A tryptophan in one of the target's loops marks one side of this binding site, which otherwise runs mostly across beta strands. The target is a pyridoxamine 5'-phosphate oxidase N-terminal domain-containing protein from a Chloroflexota bacterium, and the binder is a 65-residue minibinder. All structures and outcomes here are predictions from a model, and none has been checked by experiment.

Target sequence: MRSVSEPARAARPAADRLTPELRAYLAGIRWATIATVDPDGAPHEAVIWYGLQDDGLIINSRRTRHWPRNLLRDPRITMAVQDWSDPEHWVGLKGEARLLHEGPQAIADIQALARRYDRDPSRYEGQDRLTFLVEVEQTFEYRG

Starting binder: MDTELRLLLIGLVVLSRNPNGPEELYQKFLRSIADFSGKSEEEVLELARKIDALVDSGRIEVFKF

Computed backbone of the complex, before any changes:
Amino acid sequence: MRSVSEPARAARPAADRLTPELRAYLAGIRWATIATVDPDGAPHEAVIWYGLQDDGLIINSRRTRHWPRNLLRDPRITMAVQDWSDPEHWVGLKGEARLLHEGPQAIADIQALARRYDRDPSRYEGQDRLTFLVEVEQTFEYRG
Amino acid sequence: MDTELRLLLIGLVVLSRNPNGPEELYQKFLRSIADFSGKSEEEVLELARKIDALVDSGRIEVFKF
């Protein structure tokens, strides 16, 4: 049963899931909460940074953390992105995370994210990192 | 508990842990989750306590960049 105060949004067609309005929302400096799939099918959740790109969202982690290990095995991901200054407005995203970068490019990616979130990029030098591209399959939006 | 509700509850817990966070924004978010889920605010707070315990134990990874 849908509990959103606005008309339910059906899963959008494959061709254009990120409308200009949704992209404008996601381009803001917001944090995302994600769920990845554990081996037994249960969700494992994390609060992370993300970046918006033309073809989806990028996310990055140390290789050895729980959620990237989950994504390497099962690419399904659910995300909730919300606005701290307007918490009644939030966006849900569902899709699959594809491994995009390893090595020096993954370091460059987390350093760019750190700059985006006003954090010191040098903290990530020398780490073993993975960057995933979240290819969005479904979206919905809630306004209270 | 469905996944979307869990993700929102994690956001509420994160907001509640900010000592400088505005109480008004916390209350707005609590009401938003209650409205979304069809639950009372008290029911949402009960679920949030369970989520808070998972954050506390490290089972939910918060701000591990």

That tryptophan is the target's W84. The binder's first helix lies against target T33, E45, A80 and W90 and reaches W84, its second helix meets target P87, E88 and Y142, and its tail pairs backbone to backbone with the strand holding target V47. Each trial alters the working design, the best so far, and is compared with it.

Trial 1: What do D35N, E61T and K64E do? Binder D35 hydrogen-bonds to target Y142, E61 to target H44 and the strand backbone, and K64, through its backbone, to target R65.

Result: Predicted binding is weaker. N35 only grazes Y142, and T61 keeps just its backbone pairing with V47, though E64 bonds to target V47 and W67. The lost bonds may outweigh the new ones.

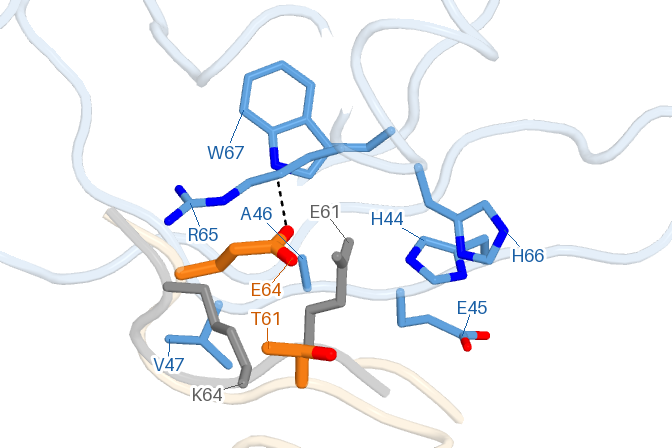
E61T and K64E near target H44, V47, R65 and W67, with old side chains gray, new ones orange and target residues blue. The close-ups each come from a single predicted structure, whose polar contacts are dashed; the text follows the consensus of the predictions, so the two can differ.

Trial 2: How do F29I and I60D fare? Binder F29, in the second helix, rests on target Q82 and P87, and I60, in the tail, on target E45.

Result: The predicted loss is large, and the model cannot place the binder reliably. Isoleucine may fit poorly where the ring sat, or D60 may be repelled by the acidic E45.

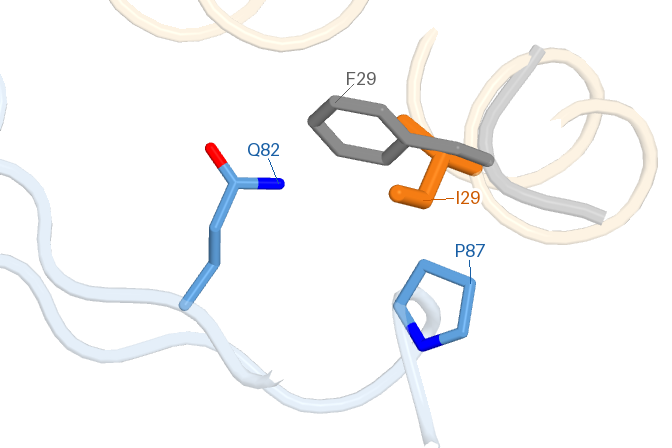
F29I beside target Q82 and P87, with the variant laid onto the earlier design's pose.

Trial 3: What if F29I comes with G38L? Binder F29 lies against target Q82 and P87, while the loop residue G38 has no lasting contact.

Result: Predicted binding is much weaker, again with no dependable pose. Suspicion falls on the shared isoleucine, whose branching near the backbone suits helices poorly, but losing a flexible glycine could also hurt.

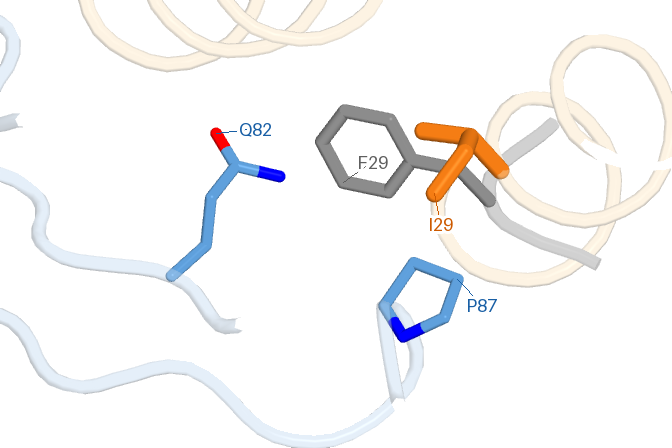
F29I near target Q82 and P87, with this variant overlaid on the earlier pose.

Trial 4: What follows from V62N and F63Q? Both of these binder tail residues lean on target V47, and F63 also pairs with its backbone and touches target W31.

Result: A large predicted loss follows, and the binder's position becomes uncertain. Polar amides probably cover this greasy patch badly.

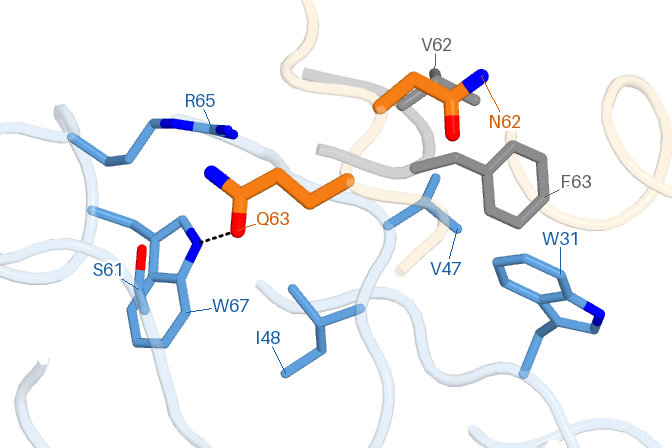
V62N and F63Q near target W31, V47 and I48.

Trial 5: What about E4V, R59Y and I60V? Binder E4 sits against target F140, R59 brushes target H44 and E45, and I60 rests on E45.

Result: This is a predicted loss. Y59 hydrogen-bonds to target D38 and V60 stays on E45, but V4 leaves F140 and binder F63 comes away from V47. A looser tail may be part of the reason.

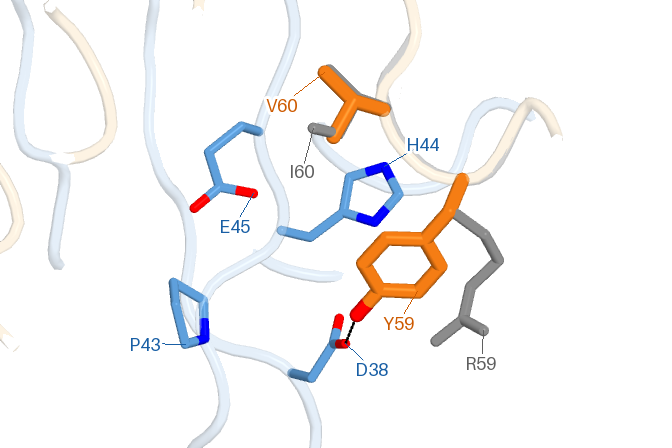
R59Y and I60V near target D38, P43, H44 and E45.

Trial 6: How do L15T and F29M compare? Binder L15, in the first helix, touches target W84, and F29 touches target Q82 and P87.

Result: Predicted binding is about level, so the working design stays. T15 lets go of W84 and binder F63 slips off V47, while M29 keeps the ring's partners. Position 29 apparently accepts a long, flexible side chain in place of an aromatic one.

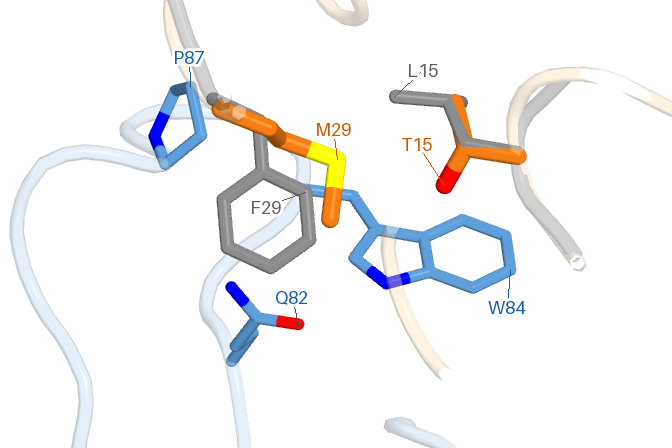
F29M and L15T near target Q82, W84 and P87.

Trial 7: What comes of V14I, E61N and V62A? Binder V14 hardly reaches target V47 and W84. E61 contacts target H44 through V47, and V62 rests on V47.

Result: The prediction hardly moves, and the changes are not kept. I14 now sits against V47 and W84, and A62 still touches V47. N61 retains only its pairing with V47, and binder F63 loses W31 and V47. Gains and losses may cancel.

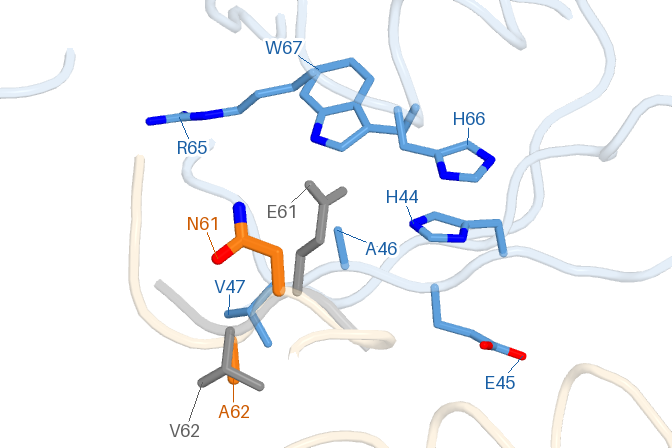
E61N and V62A near target H44, E45, A46 and V47.

Trial 8: What do L15Q and F65Q bring? Binder L15 touches target W84. The terminal F65 lies on target I48, W49 and Y124, with backbone bonds to target R65 and R129.

Result: They bring a predicted gain, and both enter the working design. Binder Q15 stays against W84. Binder Q65 keeps the backbone bonds, rests on W49 and adds a hydrogen bond to that residue's backbone. Glutamine can both lie along a ring and bond, which may explain the gain, though neither change is tested alone.

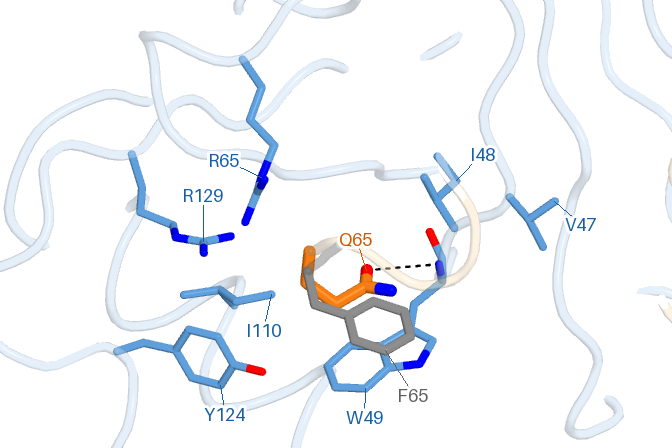
F65Q among target I48, W49, R65, Y124 and R129.

Trial 9: What is the effect of E4D and L7Y? Binder E4 now only skims target T78, K94 and F140, while L7 nestles among target T33, I34, A35, T78, M79 and A80.

Result: Predicted binding falls sharply, and no trustworthy pose emerges. Tyrosine may be too bulky and polar for the leucine's seat, though aspartate could also unsettle the helix.

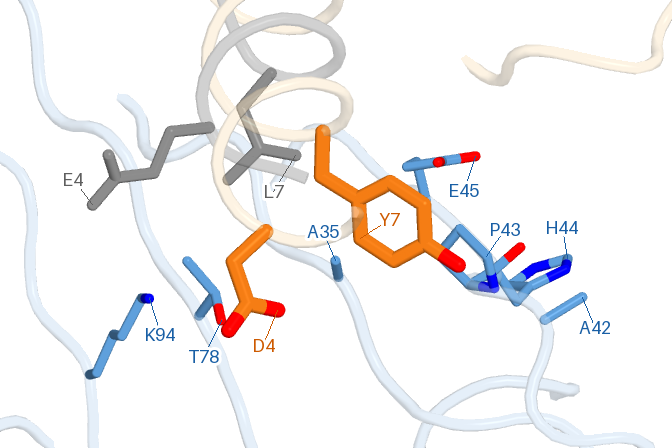
L7Y and E4D near target A35, E45, T78 and K94, with the variant superimposed on the earlier pose.

Trial 10: How does the binder take L8K and K28M? Its L8 lies on target W90, and its K28 on target E88.

Result: Predicted binding weakens. K8 scarcely reaches W90, M28 shifts to target P87, and binder L7 loses target A35 and T78. Giving up nonpolar cover on W90 and a positive charge near E88 could both contribute.

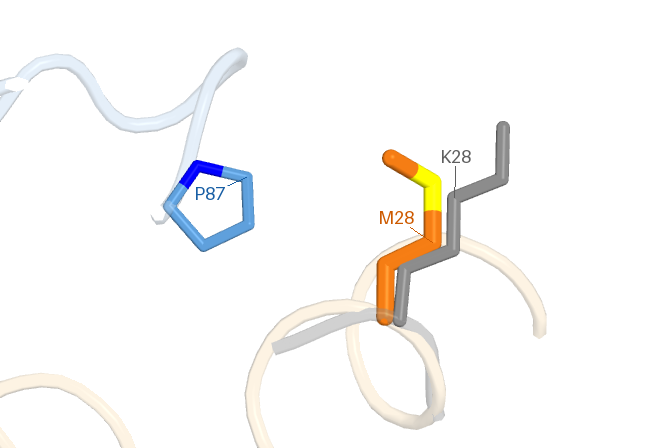
K28M beside target P87, with the old binder laid onto the new pose.

Trial 11: What happens with R6G, L7F and K28R? Binder R6 forms a salt bridge with target E45, L7 sits between the target strands carrying T33 and A80, and K28 touches target E88.

Result: The outcome is a predicted loss. R28 makes salt bridges with target D86 and E88, but G6 abandons E45, and F7 misses target I34 and M79. The ring may sit less deeply than leucine, and glycine tends to destabilize helices.

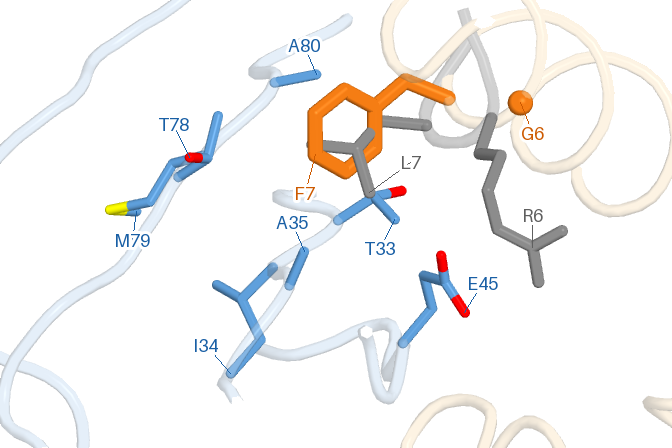
L7F and R6G near target T33, A35, E45, T78 and A80.

Trial 12: Where do T3I and Y26F lead? Binder T3 touches target T78, and Y26, in the second helix, has no regular partner on the target.

Result: Predicted binding is stronger, and both changes are carried forward. I3 settles on target A35 and P43, while F26 stays clear of the target. Nonpolar packing by I3 is the more visible explanation, but F26 could act within the binder.

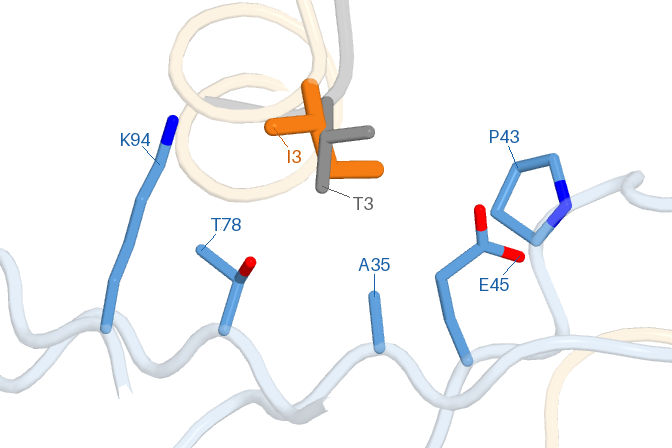
T3I near target A35, P43 and T78.

Trial 13: What do L7Q and R59K do? Binder L7 rests on target T33, T78, M79 and A80. R59 now makes a salt bridge with target D38 and hydrogen bonds to target H44 and the P43 backbone.

Result: The pair gives a predicted loss. Q7 bonds to the backbones of T33 and T78 but leaves M79, and K59 reproduces none of arginine's bonds. Position 7 seems to prefer leucine to an amide or a ring, though it is never changed alone.

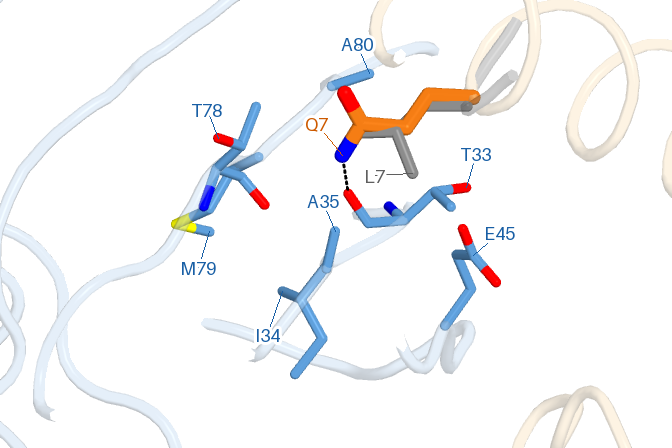
L7Q among target T33, T78, M79 and A80.

Trial 14: How do I3K, F36L and Q65L fare? Binder I3 lies on target A35 and P43, and F36 on target W90 and Y142. Binder Q65 touches target W49 and Y124 and bonds through its backbone to target R65.

Result: Predicted binding is far weaker. K3 moves to target T78, L36 keeps the same partners, and L65 lies on target I48 and W49. Losing the packing at position 3 and shrinking position 36 may matter, but the contacts do not account for so large a drop.

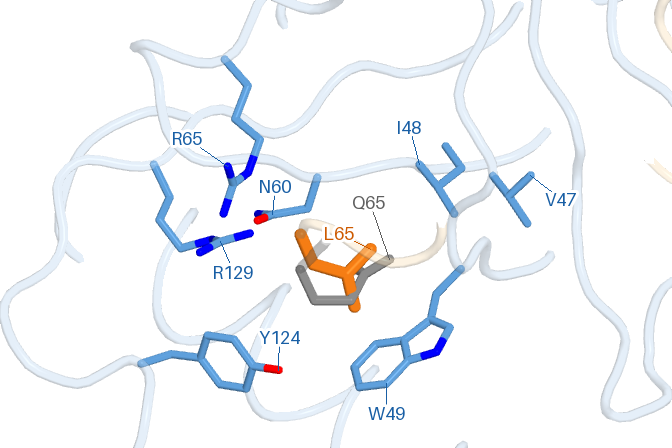
Q65L near target I48, W49, R65 and Y124.

Trial 15: What about L25K, Q27R and F29Q, all in the binder's second helix? L25 touches target S85 and P87, Q27 has no steady partner, and F29 lies on target Q82 and P87.

Result: A predicted gain puts all three into the working design. K25 hydrogen-bonds to the backbone of target W84, and R27 stays out of contact. Q29 keeps the old packing and bonds to Q82 and the backbones of target D83 and P87. Long polar side chains plausibly suit this loop by reaching its free backbone groups.

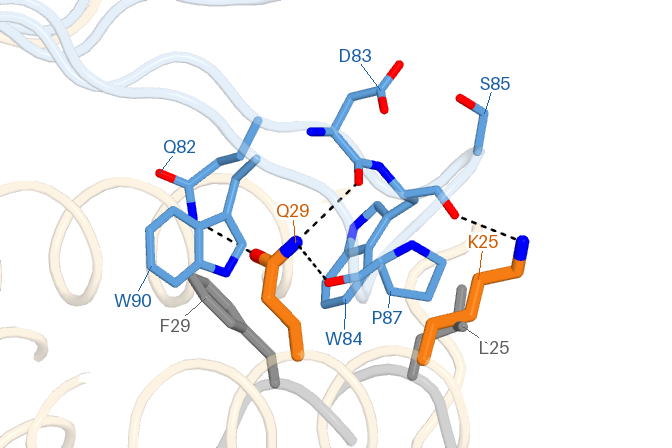
F29Q and L25K near target Q82, D83, W84 and P87.

Trial 16: What follows from I10A and F26K? Binder I10 sits on target T33 and E45, and F26 by now touches target W84.

Result: There is a large predicted loss. A10 falls almost out of reach, K26 leaves W84, and binder Q15 and K25 lose hydrogen bonds to W84. The two nonpolar residues may brace the helices as well as cover the target.

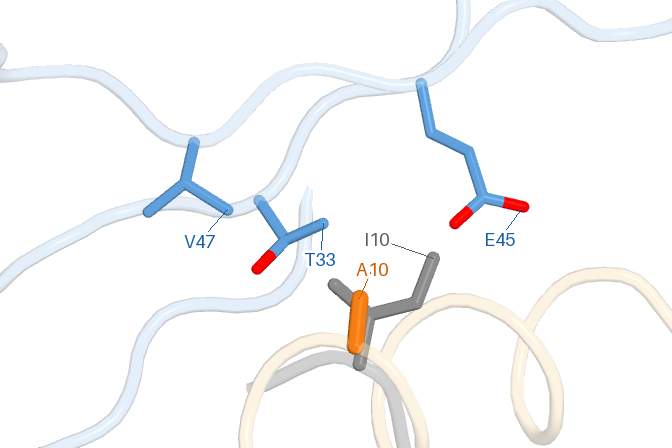
I10A near target T33, E45 and V47.

Trial 17: What comes of L8F, G11Y and K64L? Binder L8 contacts target A80, Q82 and W90, and G11 skims target T33 and Q82. K64 rests on target R65, with a backbone bond to target W67.

Result: Predicted binding drops steeply. F8 stays on A80 and W90, L64 stays on R65, and Y11 spreads across target W31, T33, V81, Q82 and W90. Yet binder V14 loses target V47, and Q15 loses target Q82 and D83. The added bulk may prop the helix away from the surface.

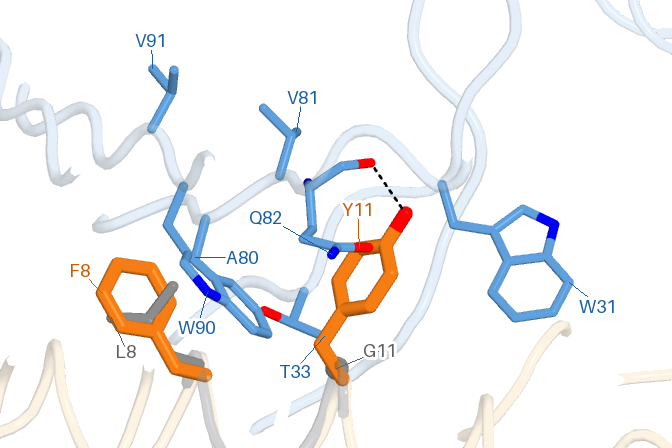
G11Y and L8F near target W31, T33, A80, Q82 and W90.

The best design overall comes from trial 15 and carries T3I, L15Q, L25K, Y26F, Q27R, F29Q and F65Q. Its predicted binding is far stronger than the starting binder's, and its interface is modelled with confidence.

Final binder: MDIELRLLLIGLVVQSRNPNGPEEKFRKQLRSIADFSGKSEEEVLELARKIDALVDSGRIEVFKQ

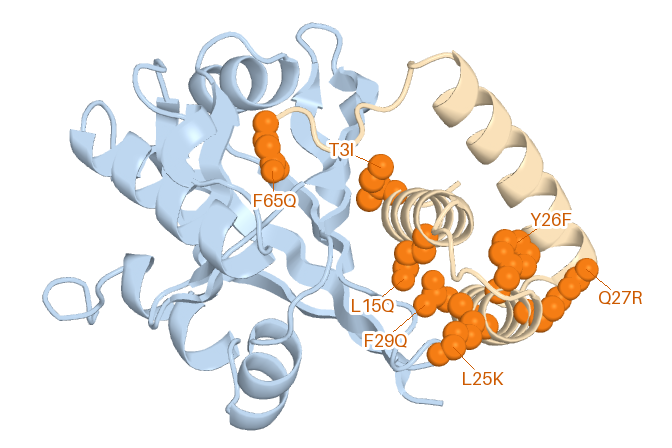
The whole final complex, with the target pale blue, the binder pale orange and side chains that differ from the start as orange spheres.

What does this target want from a binder? Because every trial combines changes, each preference is an inference. Over the target's strands, the predictions favor well-fitted nonpolar side chains: binder I3 on target A35 and P43, L7 and I10 around target T33, and L8 and F36 on target W90, with binder position 11 left small. Binder R6 and R59 complement the acidic target E45.

At the target loop from Q82 to E88, the predictions favor long polar side chains that both pack and hydrogen-bond, as binder Q15, K25 and Q29 do, with F26 against target W84. In the tail, they favor backbone pairing with target V47, nonpolar residues at binder positions 62 and 63, and a terminal glutamine beside target W49.

The predictions argue against rings or glutamine at binder position 7, added bulk at 8 and 11, lysine at 3, 8 or 26, alanine at 10, isoleucine at 29, and amides together at 62 and 63. New contacts seem to help most when they leave the existing fit intact.